# Nanobody edits against a bacterial DUF2283 protein

The target is a bacterial DUF2283 domain-containing protein.

Target sequence: MVNNKIYLKVSEDDPDVAYLYLPGHPGERKENIIKAQIRLYDIIKNYKGPDIYLDIDQKDNVIGIEILG

Starting nanobody, numbered sequentially along the chain: QVQLQESGGGLVQAGGSLRLSCAASGRTFSILTMGWFRQAPGTEREFVAAIKVRIGIIYYADSVKGRFTISIDKAKNTVYLQMNSLKPEDTAVYYCAALVGYEGTISEWYWGQGTQVTVSS

The predicted pose of the binder on its target:
Amino acid sequence: MVNNKIYLKVSEDDPDVAYLYLPGHPGERKENIIKAQIRLYDIIKNYKGPDIYLDIDQKDNVIGIEILG
Amino acid sequence: QVQLQESGGGLVQAGGSLRLSCAASGRTFSILTMGWFRQAPGTEREFVAAIKVRIGIIYYADSVKGRFTISIDKAKNTVYLQMNSLKPEDTAVYYCAALVGYEGTISEWYWGQGTQVTVSS
């Protein structure tokens, strides 16, 4: 899926799991997708939200957000 | 630590099929994404396919889309790559890879040992 807009996919099996596609996300068609993920818990002091990871591409752009509840 | 063990490589004629498997062991609960990369001699390792374990989102390189299918058996912590309509240019060492979270600020790819796939014309 290629999308230049913000788009949310929610897991069919787990309502607490979702993925937010950010503008510029390459979707299924890009070969250079995810270099690394950054965990929000590790960068916000005393974080009290759901477990969230930021997808980082090879150019260090944040291209998506994985919500794991 | 997470350990990845590939299997299923081999020699196949062009147009044929192979199925690769990758079993993960160790701290598998922290695996966020599993996938496959490949490297032919004298080239850079290139992305092939990946699946986000929890949400099920699947990614393919353009060169394999429509011919390869990635799937996962979560109960066995095993990812599969079904490779159909193989071409000589698919010849490479295929590496299983995993993005592992929890242990630090930045998740990085862990790599298996690789399994050779050779497609003869």

The structures and binding effects described here are a prediction model's presumably reasonable guesses, and none was measured.

## CDR1 and its neighbouring loops

The first mutant, L32N + T33D, strengthened the modelled interaction. In CDR1, Leu32 had rested against the target's Gln37 and Tyr53. Asn32 kept both contacts, and its amide added a hydrogen bond to Gln37. Binder Thr33 had only grazed Gln37, while Asp33 lay near the target's Glu66, a normally unfavourable pairing of negative charges. Binder Ile58 also gained a backbone hydrogen bond to target Arg29. The new hydrogen bonds may have outweighed the repulsion, though neither edit was tested alone. This mutant became the template for further edits.

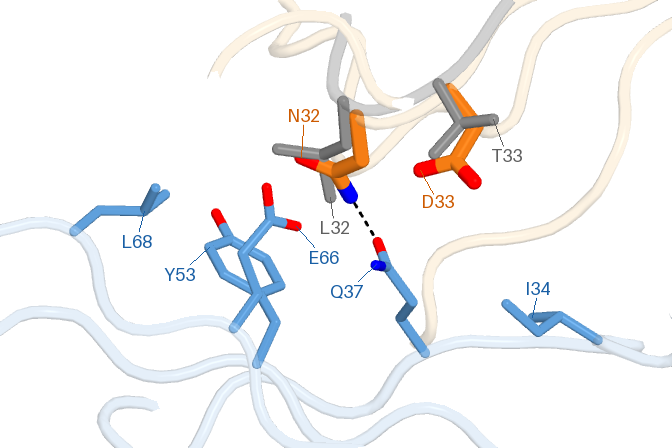
L32N + T33D, with old side chains in gray, new ones in orange and target residues, including Gln37, Tyr53 and Glu66, in blue. Here and below, any dashes link polar atoms that lie close in one sampled model; the description keeps to bonds found in a majority of the models.

With D33I + Y59W, the modelled interaction became weaker. Binder Ile33 removed the charge beside target Glu66 but scarcely reached target Ile34. In CDR2, Tyr59 had hydrogen-bonded to the target's His25 and lain along its Lys30, Glu31 and Asn32. The bulkier Trp59, with no hydroxyl, met only target Glu28 and Asn32. Losing the His25 bond plausibly contributed.

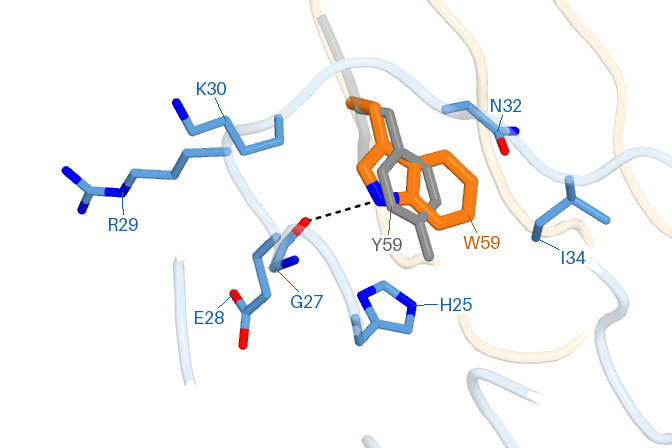
Y59W beside target His25, Glu28, Lys30 and Asn32.

N32Y + I55F also weakened the modelled interaction, leaving the binder without a reliable placement. Binder Ile55 had nestled among target Lys9, Val10, Ser11, Val17, Ala18 and Tyr19, where a rigid phenyl ring may fit poorly. However, the other edit replaced the amide that bonded to target Gln37, so either could have mattered.

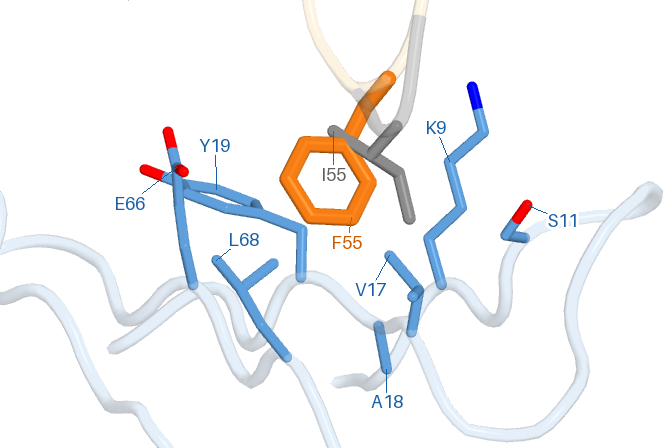
I55F among target Lys9, Ser11, Val17, Ala18 and Tyr19.

For S30L + D33L + G104K + I106S, the modelled interaction was far weaker. Binder Ser30 and Ile106 had made only glancing contacts, Asp33 had sat near target Glu66, and the backbone of Gly104 had hydrogen-bonded to target Asp42. Replacing a flexible glycine could have disturbed CDR3, but the mutant's position was too uncertain to show a cause.

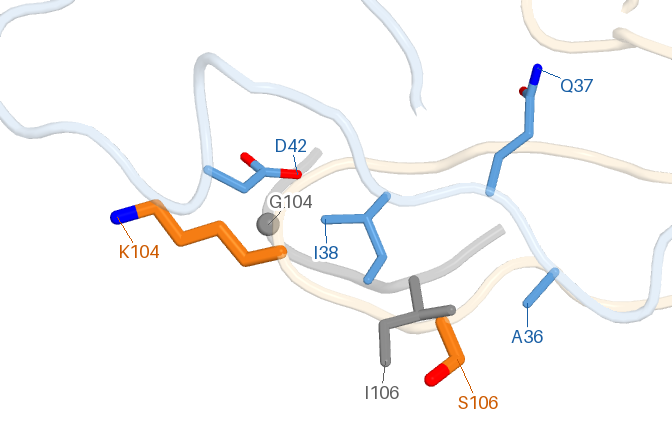
G104K + I106S near target Ala36, Gln37, Ile38 and Asp42.

## The surface around target Gln37 and Glu66

The single edit L99M made the modelled interaction stronger. In CDR3, Leu99 had touched target Gln37, and Met99 reached Ala36 as well. Methionine's long, unbranched side chain probably followed this stretch of strand more closely. Nearby, binder Asp33 gained a hydrogen bond to Gln37, while binder Asn32 kept its own despite losing some close packing there. Met99 joined the template.

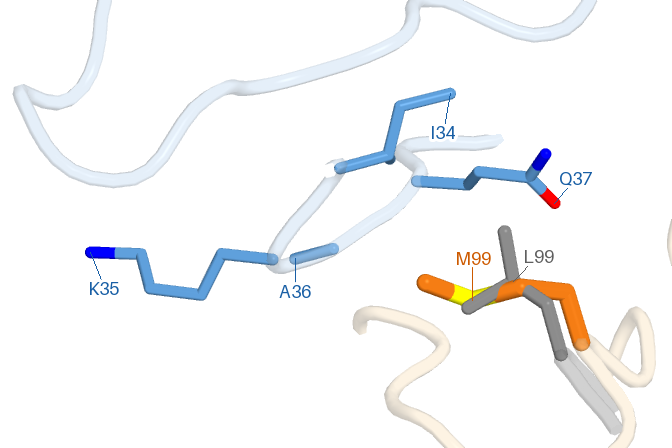
L99M against the target segment from Ile34 to Gln37.

D33T + K52T + I55Q + T105N greatly weakened the modelled interaction, and no dependable arrangement emerged. Binder Lys52 had lain against target Tyr19 and formed salt bridges with target Asp55 and Glu66, which a short, neutral threonine cannot do. The mutant also made the well-packed binder position 55 polar and removed the Asp33 carboxylate that bonded to target Gln37. These changes seem likelier causes than the edit at binder Thr105, which had hardly met the target.

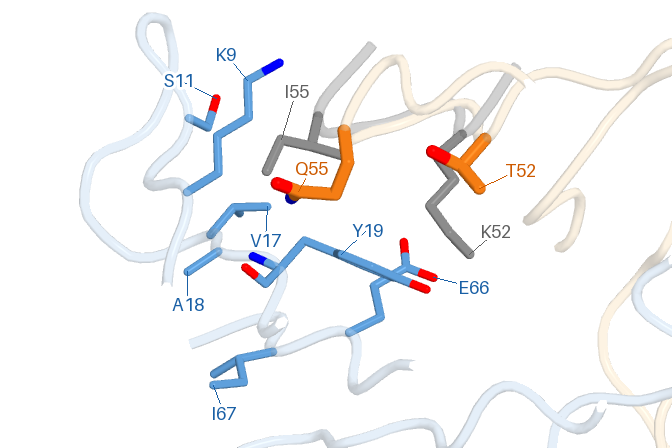
K52T + I55Q near target Lys9, Val17, Tyr19 and Glu66.

The modelled interaction fell sharply with N32Y + D33L + G101E + S107E. Binder Tyr32 bonded to the backbone of target Gln37, but Leu33 made no lasting contact. Binder Glu101 leaned on target Tyr53, and Glu107 met target Lys35 and Ala36 without the backbone bond that Ser107 had made to Gln37. The binder shifted, and CDR2 lost contacts with target Lys9, His25 and Arg29. The local gains apparently did not pay for the changed seating.

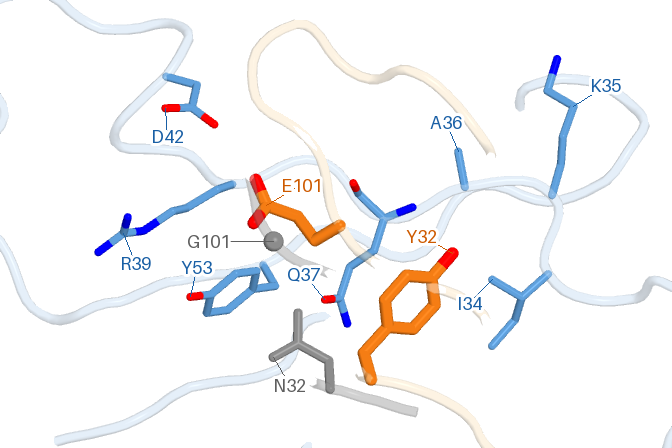
N32Y + G101E near target Ile34, Gln37 and Tyr53.

N32D alone gave a weaker modelled interaction. Binder Asp32 still hydrogen-bonded to target Gln37, but it brought more negative charge toward target Glu66. Binder Asp33 lost its bond to Gln37, and Ile55 lost target Lys9 and Ser11, even as binder Arg54 gained contacts that included a salt bridge to Glu66. Since asparagine and aspartate are similar in shape, charge was the likely problem.

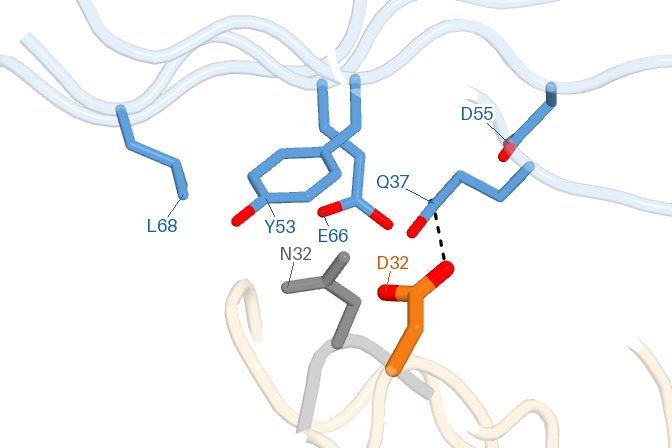
N32D near target Gln37, Tyr53, Asp55 and Glu66.

N32K + K52E left the modelled interaction much weaker, with no trustworthy binding position. The edits replaced the binder amide that bonded to target Gln37 and reversed the charge facing target Asp55 and Glu66. Repulsion where salt bridges had been is a plausible explanation, and a lysine at binder position 32 did not make up for it.

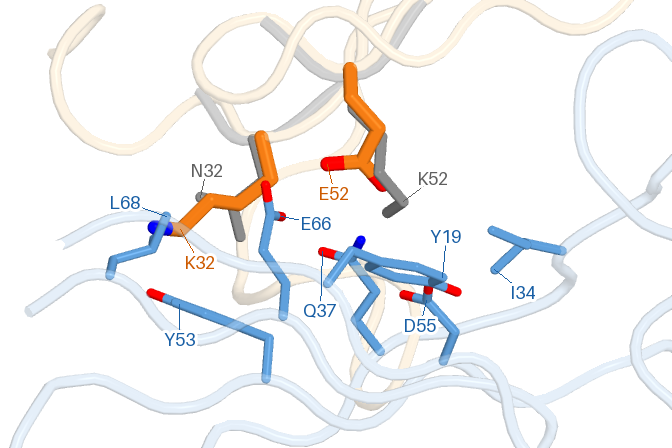
N32K + K52E laid onto the template's pose, near target Gln37, Asp55 and Glu66.

## CDR3 and the tip of CDR2

E103P left the modelled interaction essentially unchanged. Binder Glu103 had no persistent partner, and Pro103 merely brushed target Asp42. Binder Gly104 gained a backbone bond to Asp42, binder Asn32 switched its hydrogen bond from target Gln37 to Glu66, and binder Ile57 lost target Tyr21. These changes may have cancelled out, and the edit was not kept.

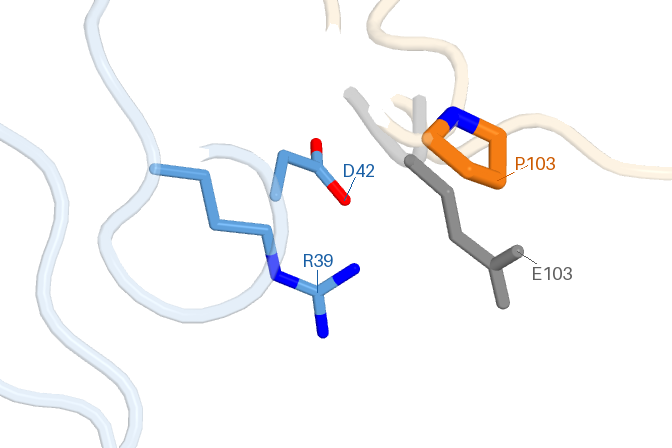
E103P near target Arg39 and Asp42.

A much weaker modelled interaction followed R54I + M99V. Binder Arg54 had rested on target Leu68, and Met99 on target Ala36 and Gln37. The mutant could not be placed reliably. Valine is shorter than either leucine or methionine and may have fallen short of the strand, although the effect of Ile54 could not be separated.

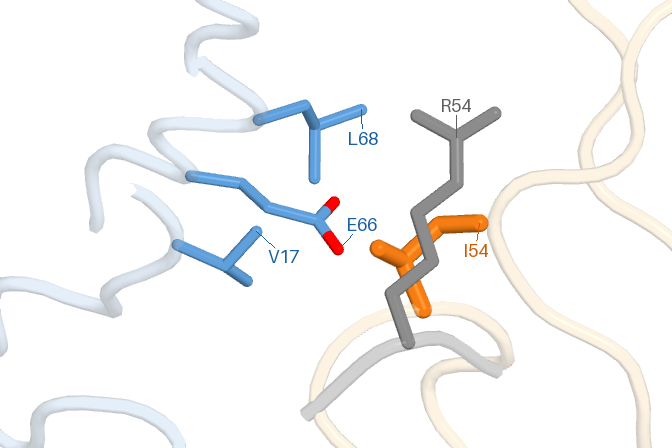
R54I near target Val17, Glu66 and Leu68.

N32G + R54P + I57T + W109I likewise made the modelled interaction far weaker, with no settled orientation. It removed the side chains that hydrogen-bonded to target Gln37 and to the backbone of target Ile34. It also put a restrictive proline in CDR2 and shrank binder Ile57, which had covered target Lys9, Tyr19, Tyr21 and Glu28. Any of these could have contributed.

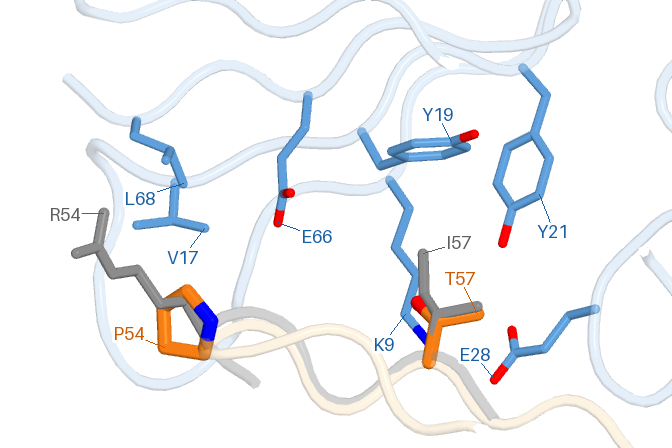
R54P + I57T laid onto the template's pose, near target Lys9, Tyr19, Tyr21 and Leu68.

With G101A + E103I + G104S + S107Q, all in CDR3, the modelled interaction weakened. Binder Ala101 made fuller contact with target Tyr53 than glycine had, and Gln107 kept the backbone bond to target Gln37 while adding side-chain contact. Binder Ile103 remained without a partner, and Ser104 still only skimmed target Asp42. These contacts did not explain the decline.

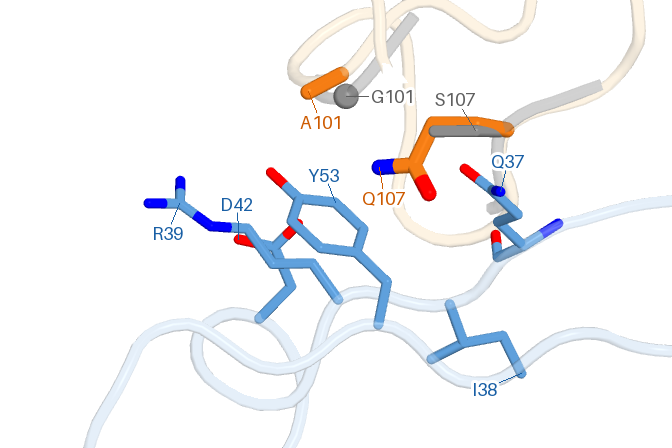
G101A + S107Q near target Gln37, Arg39 and Tyr53.

K52R + S107R weakened the modelled interaction severely. Binder Arg52 kept the salt bridges to target Asp55 and Glu66 but lost the contact with target Tyr19. Binder Arg107 retained its backbone bond to target Gln37, touched target Tyr53 and also paired with Glu66. Two bulky positive groups may have crowded that acid, but the contacts gave no clear reason for so large a drop.

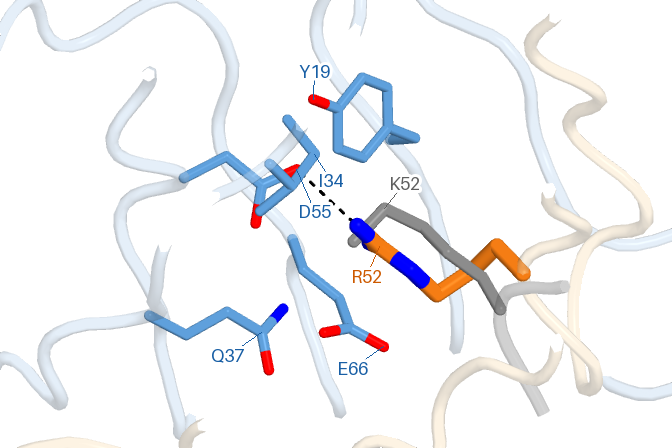
K52R near target Tyr19, Asp55 and Glu66.

For R54H + G101P + Y102E + S107T, the modelled interaction grew stronger. Binder His54 rested on target Leu68 as arginine had. Binder Pro101 set its ring against target Tyr53, and Glu102 lightly touched target Asp42, where Tyr102 had lacked a steady partner. Binder Thr107 kept the backbone bond to target Gln37 and added packing there. Alanine and glutamine had made similar contacts at binder positions 101 and 107 in a weaker mutant, so contact alone was not the explanation. Proline and threonine may have steadied the loop, but no edit was isolated. All four entered the template.

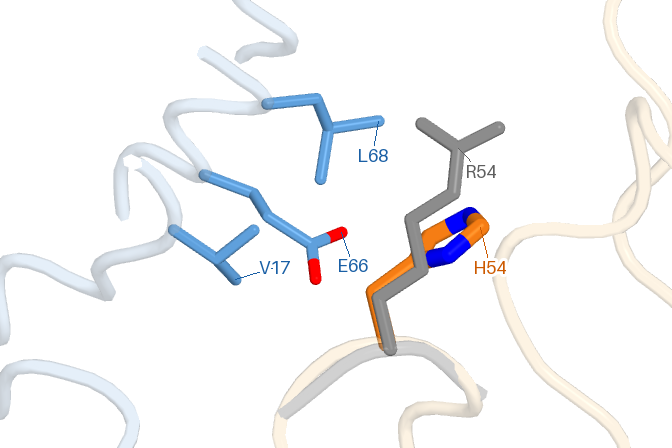
R54H near target Val17, Glu66 and Leu68.

F29S + M99G + P101N + T105I made the modelled interaction far weaker, and the binder's placement became uncertain. Binder Met99 had by now spanned target Ile34, Ala36 and Gln37, which glycine cannot do, and Asn101 removed the ring against target Tyr53. Binder Phe29 and Thr105 had little or no contact, though Phe29 may have supported CDR1 from within.

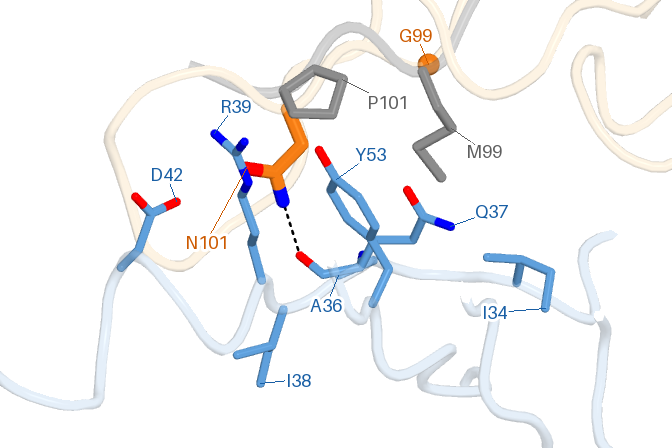
M99G + P101N near target Ile34, Ala36, Gln37 and Tyr53.

## The assembled interface

The best design carried L32N + T33D + R54H + L99M + G101P + Y102E + S107T. Its modelled interaction was far stronger than that of the starting nanobody, although the interface was predicted with only moderate confidence.

Its sequence: QVQLQESGGGLVQAGGSLRLSCAASGRTFSINDMGWFRQAPGTEREFVAAIKVHIGIIYYADSVKGRFTISIDKAKNTVYLQMNSLKPEDTAVYYCAAMVPEEGTITEWYWGQGTQVTVSS

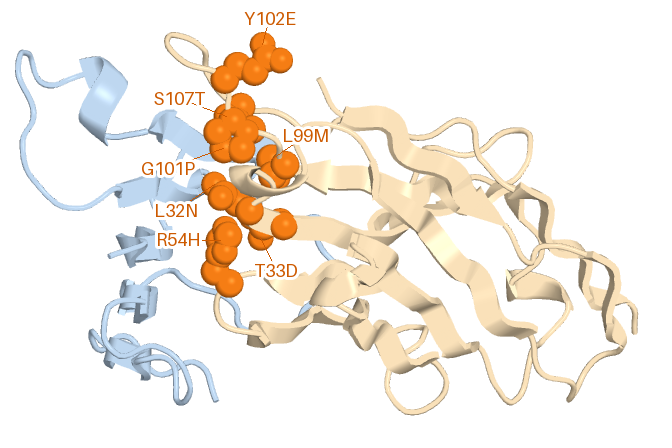
The whole complex, with the target in pale blue, the binder in pale orange and side chains that differ from the start as orange spheres.

The predictions favoured surrounding target Gln37 with compact polar partners: a neutral asparagine at binder position 32, aspartate at 33, and a backbone bond from a small residue such as threonine at 107. They also favoured a long, flexible methionine at binder position 99, lying along target Ile34, Ala36 and Gln37. Binder Pro101 covered target Tyr53, while Gly104 and Trp109 hydrogen-bonded to target Asp42 and the Ile34 backbone.

In CDR2, the predictions favoured keeping Lys52 facing the target's acidic Asp55 and Glu66, aliphatic Ile55 and Ile57 over the strands bearing target Lys9 and Tyr19, and Tyr59 bonded to target His25. Binder position 54 accommodated arginine or histidine against target Leu68. These preferences are less certain because they came from combined edits.

The predictions argued against a negative charge at binder position 32 and, more tentatively, against replacing Lys52, shortening Met99 or putting long side chains at 107. Even added salt bridges to target Glu66 did not ensure a stronger modelled interaction.